Interviewer: The target is the HTH-type transcriptional regulator yidZ, from Gammaproteobacteria.

Target sequence: MKKPLSSLDLNLLLCLQLLTQELSVTRTAKRMNVSPSAVSKSLAKLRAWFDDPLFVKTPLGLTPTPLMTSMEQDLADWMQMGQPDPR

Starting minibinder: SREDIVRYLLFIAKPVNYALFSKDPGDIAKNLSKLEKAYEVLKELARENPEDREYLEKFLRQIEEYIEIAKRKIQ

Folding the sequences together gives this model.
């Protein structure tokens, strides 16, 4: 059985996107005006949904896993194709 | 496909974040334009994917709400 898309809501996606930029739970929490524990809970739900750690902790902060890096590459490719802000 | 839907939703998350949390009205206006285009694409995705239509329509309603919030910030 596949995981339901309904458990992957907009707030989780917003949190994930900011985590890719900040690579820090604390900085992500600050940008979203929520507690760091709320971000950690969101990351736990994301990890369960994707069945992947998505980020691993290093002394320098969070580092994306190969799965997360693959999704980031897809985003970059998407941004180059006829994107809304061609700039 | 489900993976394509997830990737598209993650793509939209960036302009949503900027429209909601940026303090620069120019940044908000630029990303509002992206959101309005994304809204139309999501409508088409919901039409093309009946299995996921209820979920995508819920997402559409959330995006409409965020577009309205962002518009108020640049008024």
């Amino acid at each position: 059985m596949k995981k339901p898309l309904s458990s992957l809501d907009l707030n989780l996606l917003l949190c994930l996107q900011l985590l890719t930029q900040e690579l820090s739970v604390t900085r992500t929490a600050k940008r979203m005006n929520v507690s760091p524990s709320a971000v950690s809970k969101s990351l736990a739900k994301l990890r369960a949904w994707f069945d992947d750690p998505l980020f691993v902790k290093t002394p320098l902060g969070l580092t994306p896993t190969p799965l997360m890096t693959s999704m980031e590459q897809d985003l970059a490719d998407w941004m180059q194709m006829g994107q809304p802000d061609p700039r | 496909s489900r993976e394509d839907i997830v990737r598209y939703l993650l793509f939209i998350a960036k302009p949503v974040n900027y429209a909601l949390f940026s303090k620069d009205p120019g940044d908000i206006a630029k990303n509002l334009s992206k959101l309005e285009k994304a809204y139309e694409v999501l409508k088409e995705l919901a039409r093309e994917n009946p299995e996921d239509r209820e979920y995508l329509e819920k997402f559409l309603r959330q995006i409409e709400e965020y577009i309205e919030i962002a518009k108020r910030k640049i008024q």

Designer: All structures and binding effects here are computed, and would need experiments to confirm them.

Interviewer: The first trial makes the binder replacement Tyr55Phe. What happens?

Designer: Predicted binding is weaker. Tyr55, in the binder's third helix, lies against target Leu5 and Ser6 and hydrogen-bonds to the backbone of target Leu8. With phenylalanine, no reliable complex emerges. The ring remains but the hydroxyl is gone, so that hydrogen bond probably helps position the binder.

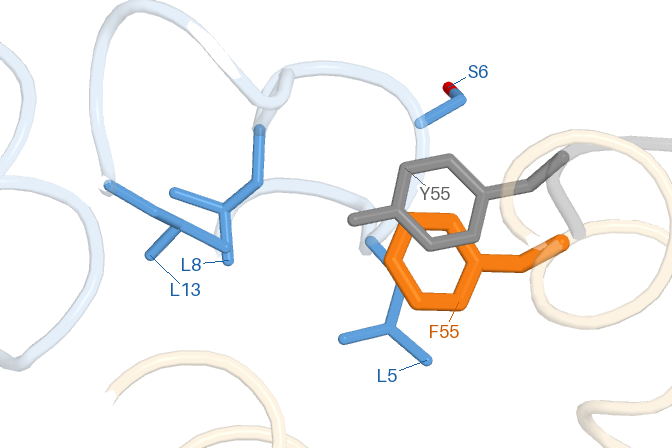
Tyr55Phe near target Leu5, Ser6 and Leu8, with the old side chain gray, the new one orange and target residues blue. In every panel, a dashed line is a polar contact in that particular model; the description keeps to bonds found in a majority of the models.

Interviewer: What about Asn17Val together with Tyr55Phe?

Designer: The pair is predicted to be damaging. Asn17, in the binder's first helix, touches target Leu14 and Leu18 and hydrogen-bonds to target Gln17 and the Leu14 backbone. Valine cannot make those bonds, and the binding mode becomes uncertain. But Tyr55Phe causes that uncertainty alone, so we learn little about valine.

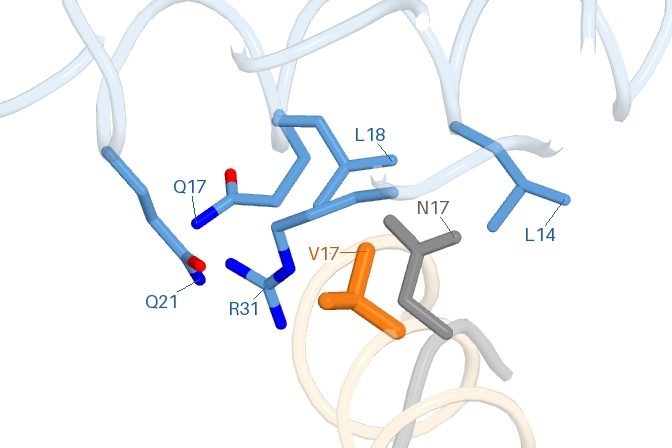
Asn17Val beside target Leu14, Gln17 and Leu18.

Interviewer: And Leu9Phe, Asn17Gln and Lys30Glu?

Designer: They weaken predicted binding, leaving no dependable placement. In the parent, the best design so far, Leu9 touches target Leu13, while Lys30 in the second helix has no steady partner on the target. A bulkier ring at 9 or a longer amide at 17 might fit poorly, but the effects cannot be separated.

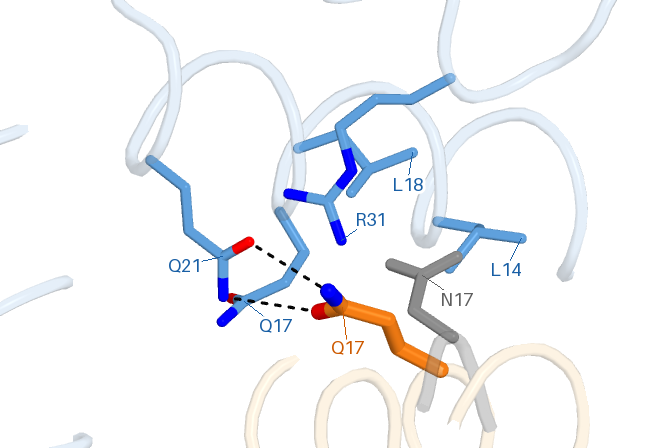
Asn17Gln among target Leu14, Gln17, Leu18 and Gln21.

Interviewer: How do Val16Ile and Lys34Met fare?

Designer: They are predicted to be tolerated, with no real gain, so the parent stays. Isoleucine meets target Leu14 just as valine does, a conservative exchange between branched hydrophobic residues. Neither side chain at binder position 34 holds a target contact.

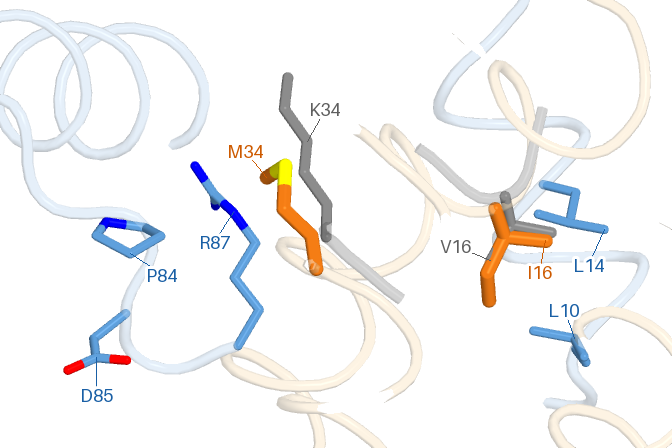
Val16Ile and Lys34Met, with target Leu10, Leu14 and Pro84.

Interviewer: Next come Leu10Gln, Lys37Arg and Gln62Ala.

Designer: Predicted binding weakens, and the complex is poorly defined. The parent's Leu10 nestles among target Leu13, Leu16, Met71 and Leu75, an oily patch that should suit a polar amide badly. However, binder Lys37 touches target Pro84 and binder Gln62 touches target Leu10, so those replacements may contribute too.

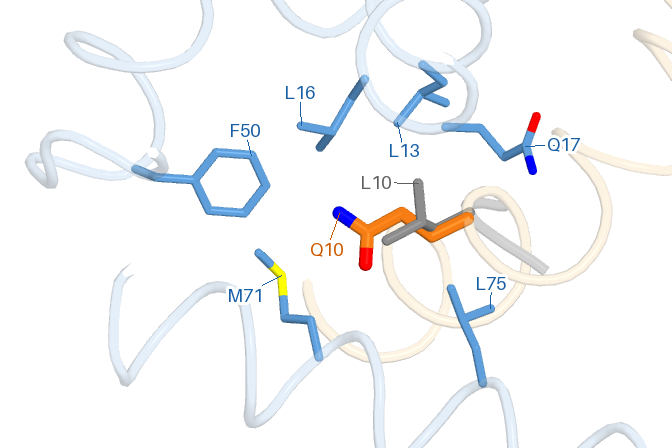
Leu10Gln, laid onto the parent's pose, among target Leu13, Leu16, Met71 and Leu75.

Interviewer: What does Phe11Tyr do?

Designer: Predicted binding is essentially unchanged, and the parent is kept. Binder Phe11 rests against target Leu75, Trp78 and Met79. Tyrosine keeps Leu75 and Trp78 but loses Met79, which suggests the shared aromatic ring does the main work.

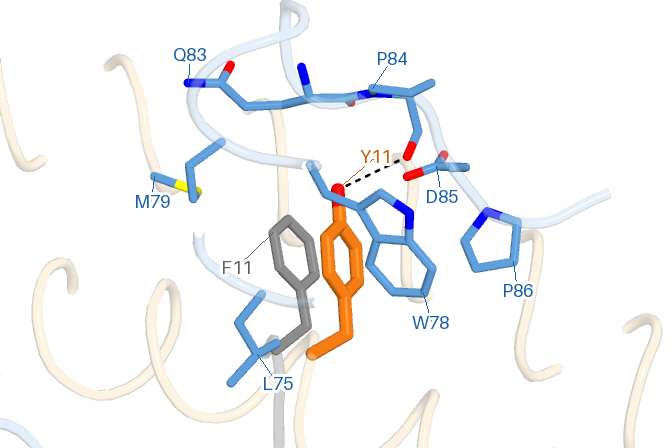
Phe11Tyr against target Leu75, Trp78 and Met79.

Interviewer: And Lys14Ser with Gln62Trp?

Designer: That combination is predicted to be damaging, with no convincing docked arrangement. Binder Lys14 leans on target Gln17, and serine may be too small to do the same. Tryptophan, meanwhile, adds considerable bulk where binder Gln62 meets target Leu10. Either could be responsible.

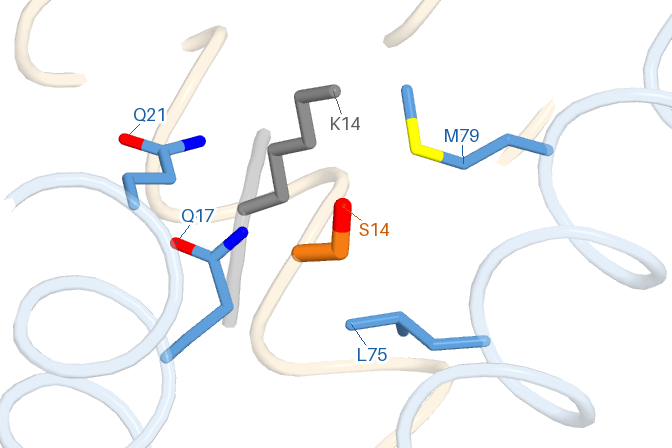
Lys14Ser near target Gln17 and Gln21.

Interviewer: What about Lys14Met alone?

Designer: Predicted binding is weaker, and the binder has no settled position. Methionine offers similar reach without the charge, so a long flexible chain is apparently not enough here. The parent's contact with target Gln17 does not explain the loss.

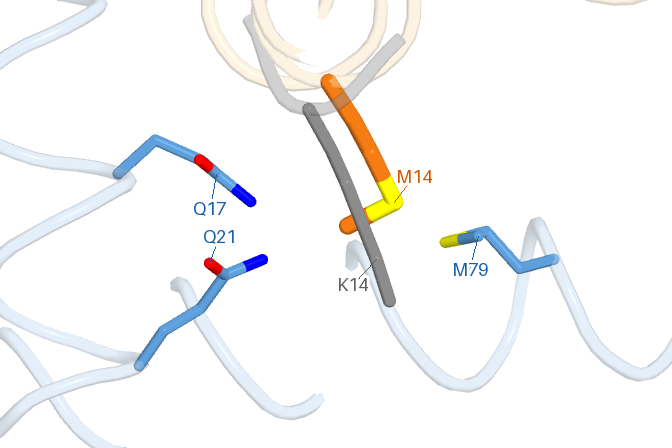
Lys14Met near target Gln17, Gln21 and Met79.

Interviewer: Suppose the binder takes Leu10Arg.

Designer: This is predicted to be damaging. No trustworthy complex forms, and here position 10 is the only change. Arginine would bring a charge into the hydrophobic patch around target Leu13, Leu16, Met71 and Leu75, where giving up its surrounding water is probably costly.

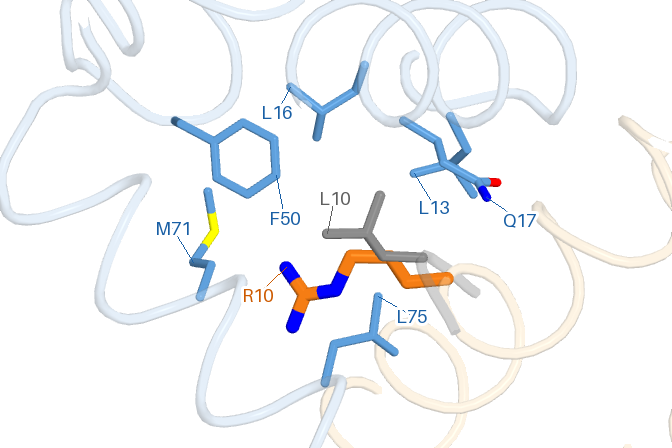
Leu10Arg among target Leu13, Leu16, Met71 and Leu75.

Interviewer: How does Pro15Leu turn out?

Designer: Predicted binding is far stronger, and this becomes the parent. Pro15, within the binder's first helix, has no lasting target contact, whereas leucine reaches target Met79. Binder Arg7 also gains a hydrogen bond to target Ser70 and contacts with Met71 and Trp78, although binder Ile5 and Leu9 lose their leucine partners. Proline lacks the backbone NH that a helix uses for hydrogen bonding, so a more regular helix may matter as much as the new hydrophobic contact.

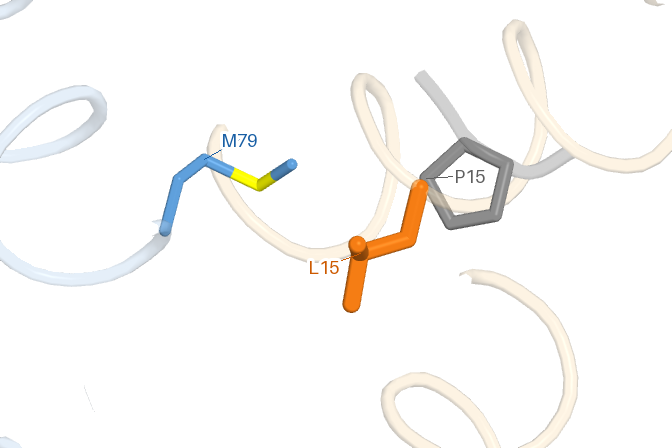
Pro15Leu beside target Met79.

Interviewer: From there, what of Arg7Leu, Ala13Pro and Phe59Tyr?

Designer: Predicted binding is much weaker, with no credible arrangement of the chains. Leucine cannot form binder Arg7's salt bridge to target Asp74. Proline may distort the helix where binder Ala13 meets target Leu13 and Leu14, and tyrosine adds a hydroxyl where binder Phe59 touches target Leu10 and Leu13. Each is a plausible cause.

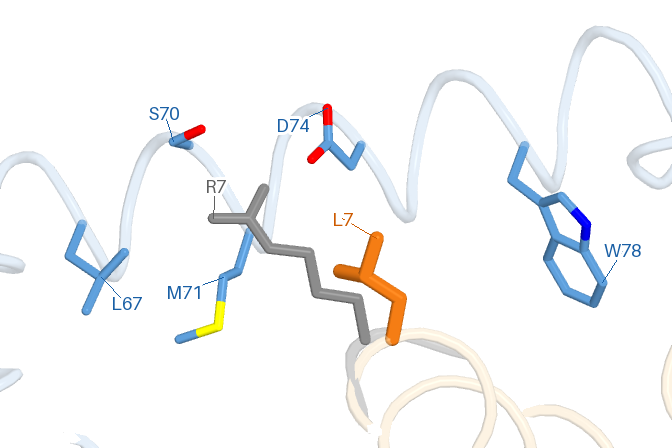
Arg7Leu near target Ser70, Met71, Asp74 and Trp78.

Interviewer: And Ala13Gln by itself?

Designer: It weakens predicted binding. Glutamine keeps alanine's contact with target Leu13 but loses Leu14. Elsewhere some contacts appear, while binder Phe11 leaves target Leu75 and binder Lys14 leaves target Gln17. I infer that a longer, polar side chain shifts a helix that alanine lets sit close.

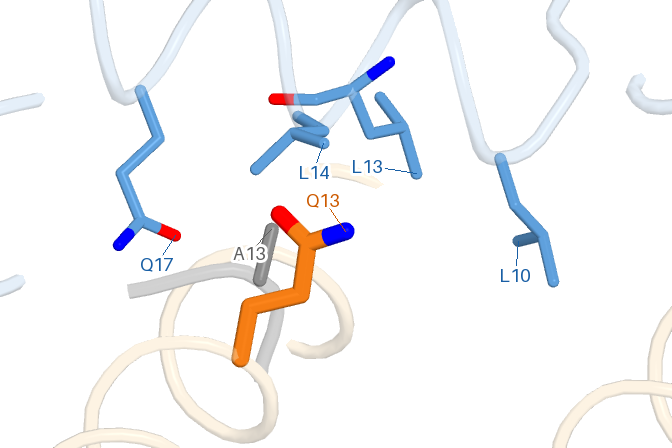
Ala13Gln beside target Leu13, Leu14 and Gln17.

Interviewer: What if Tyr8Lys accompanies Ala13Gln?

Designer: The pair is predicted to be severely damaging, and the docking becomes unreliable. The parent's Tyr8 touches target Trp78, Pro84 and Pro86 and hydrogen-bonds to the Pro84 backbone. The drop exceeds that for Ala13Gln alone, so losing the ring seems to add a cost in this setting.

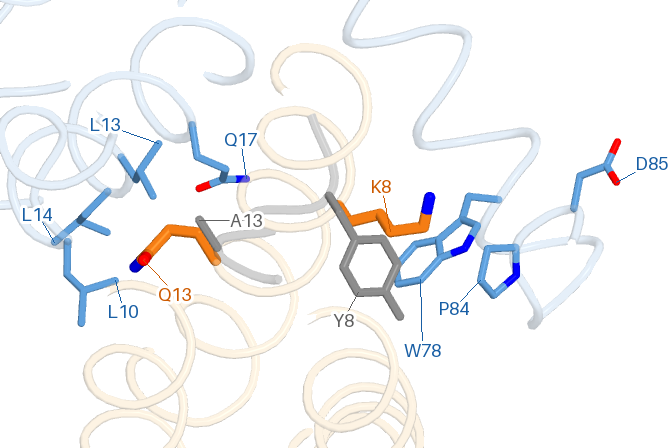
Tyr8Lys and Ala13Gln, with target Leu13, Leu14, Trp78 and Pro84.

Interviewer: Now take Tyr8Lys, Asn17Val and Asp52His.

Designer: Predicted binding is stronger, and all three enter the parent. In the outgoing parent, Asn17 hydrogen-bonds to target Gln21; valine instead sits against target Leu14, Gln17 and Leu18, a largely hydrophobic surface that plausibly suits it. Binder Lys8 retains only target Trp78, and His52, in a binder loop, touches target Leu5 as aspartate does. No single replacement can take the credit, but Tyr8Lys and Asn17Val show that members of a losing combination can work in other company.

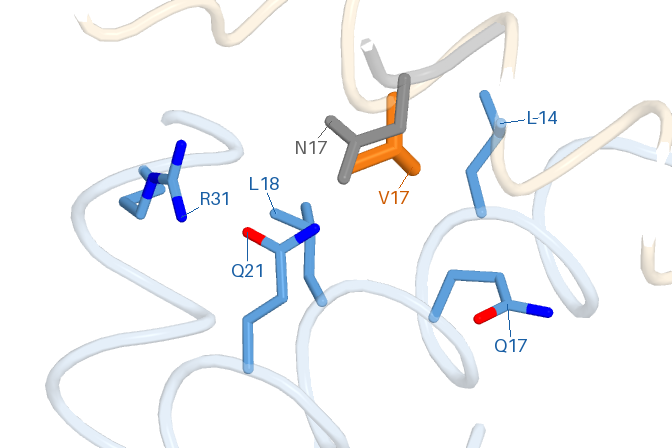
Asn17Val against target Leu14, Gln17 and Leu18.

Interviewer: What happens with Phe21Leu and Phe59Val?

Designer: They are predicted to be tolerated, but are not carried forward. At binder loop position 21, leucine keeps the contacts with target Leu18 and Arg31 but loses a backbone hydrogen bond to Arg31. Binder Phe59 covers target Asp9, Leu10 and Leu13, whereas valine only grazes Leu10. New contacts, such as binder Tyr66 with target Leu10, may compensate.

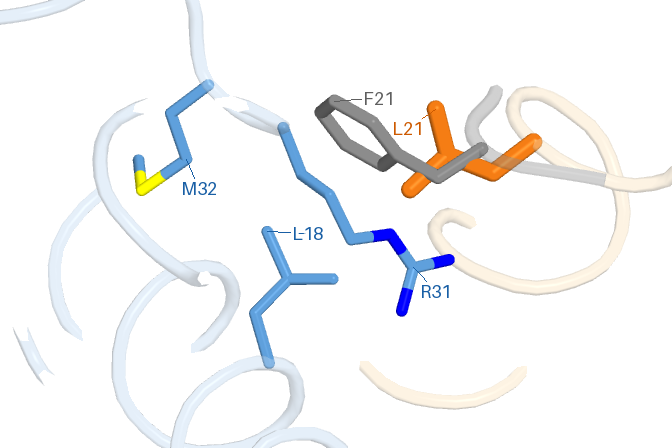
Phe21Leu near target Leu18, Arg31 and Met32.

Interviewer: And Glu3Asp with Lys14Val?

Designer: They are predicted to be advantageous, and both join the parent. The contacts do not explain why. Binder position 3 loses its salt bridge to target Lys2. Valine at 14 still touches target Gln17, but gives up lysine's hydrogen bond to it, the contact with target Leu75 and a salt bridge to target Glu72. Serine and methionine at 14 appear in weaker predictions on an earlier parent, so simply removing the charge is not an established benefit.

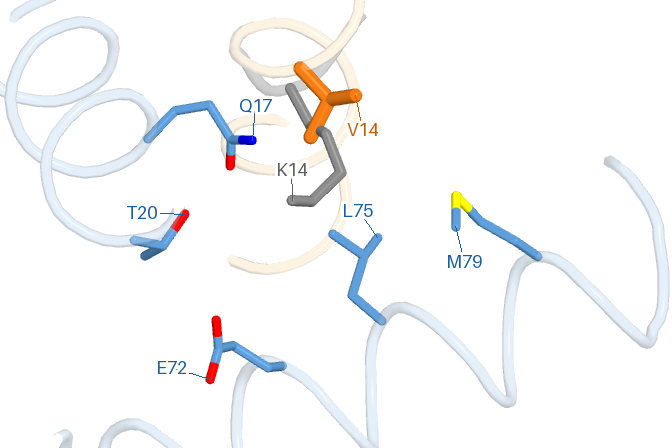
Lys14Val near target Gln17, Glu72 and Leu75.

Interviewer: How about Lys37Arg, Tyr55Phe and Ile63Val?

Designer: Predicted binding is far weaker. Binder Arg37 gains a hydrogen bond to target Gln83, which lysine only brushes, and position 63 stays marginal to target Leu10. Phe55 still lies on target Leu5 and Ser6, and now Leu8, but lacks tyrosine's hydrogen bonds to the Leu5 and Leu8 backbones. That loss is the likeliest suspect, given the first trial, though the others may add to it.

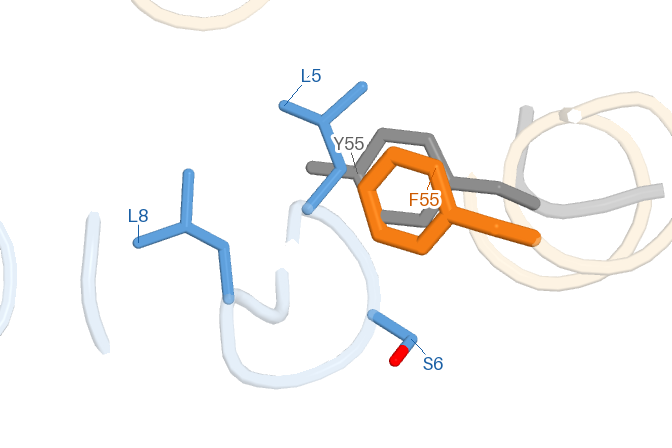
Tyr55Phe against target Leu5, Ser6 and Leu8.

Interviewer: What does Glu44Val do?

Designer: It is predicted to be very damaging. Neither side chain at this site in the binder's second helix contacts the target steadily, and the loss of binder Phe11's contact with target Gln83 hardly accounts for it. Valine favors helices less than glutamate does, so the binder's own fold may suffer.

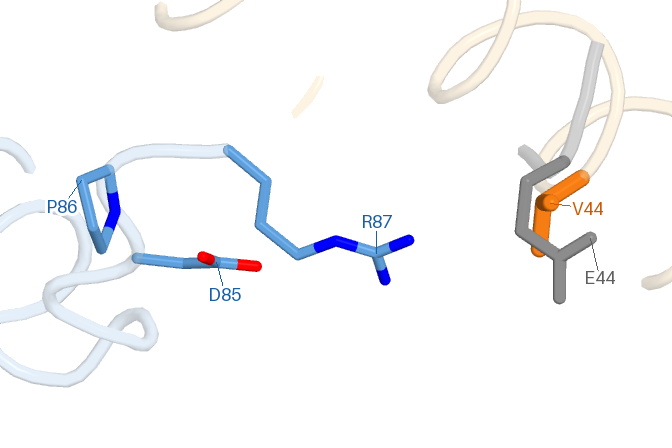
Glu44Val, with target Asp85, Pro86 and Arg87.

Interviewer: And Asp4Glu, Lys30Arg and Tyr55Phe?

Designer: Predicted binding is weaker. Binder positions 4 and 30 keep their charges and stay without steady target contacts. Phe55 touches target Leu5 and Ser6 but again lacks the hydrogen bonds, which probably matters most. New bonds from binder Lys34 to the backbone of target Pro86 and Arg87 do not rescue it.

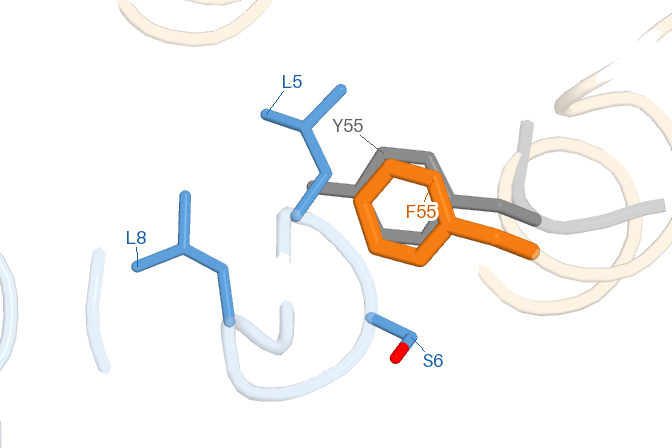
Tyr55Phe beside target Leu5, Ser6 and Leu8.

Interviewer: Which design comes out best overall?

Designer: The one carrying Glu3Asp, Tyr8Lys, Lys14Val, Pro15Leu, Asn17Val and Asp52His. Its predicted binding is far stronger than the starting design's, and its interface is modelled with confidence.

Final sequence: SRDDIVRKLLFIAVLVVYALFSKDPGDIAKNLSKLEKAYEVLKELARENPEHREYLEKFLRQIEEYIEIAKRKIQ

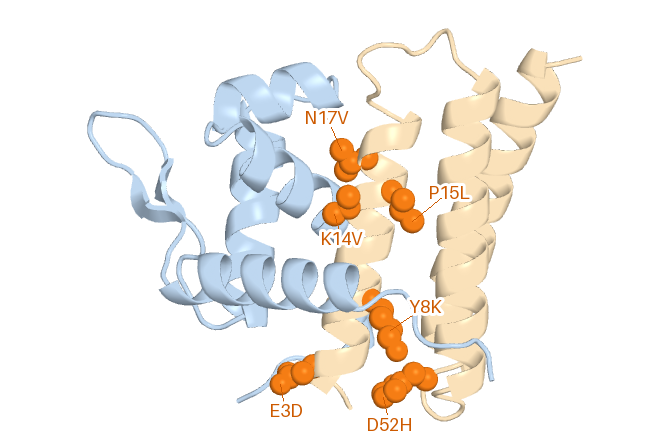
The final complex, with the target pale blue, the binder pale orange and side chains that differ from the start as orange spheres.

Interviewer: So what does this target want from a binder?

Designer: The predictions favor a first helix with a largely hydrophobic face. Binder Ile5 and Val6 cover target Leu5, Trp49 and Phe50; Leu9 and a small Ala13 meet target Leu13; and Val16 and Val17 meet target Leu14. An aromatic ring at 11 suits target Leu75 and Trp78, while binder Arg7 pairs with target Asp74. Leucine is favored over proline at 15 and over arginine at 10, although neither leucine holds a steady target contact in the final model.

Beyond that helix, they favor tyrosine at 55, whose hydroxyl can bond to the target backbone at Leu5 and Leu8. Binder Phe21 and Phe59 add hydrophobic contact, though smaller replacements are tolerated together.

They argue against removing the Tyr55 hydroxyl, putting proline inside the first helix, placing a charge at 10 or glutamine at 13, and treating a residue such as Glu44 as free to change because it does not touch the target.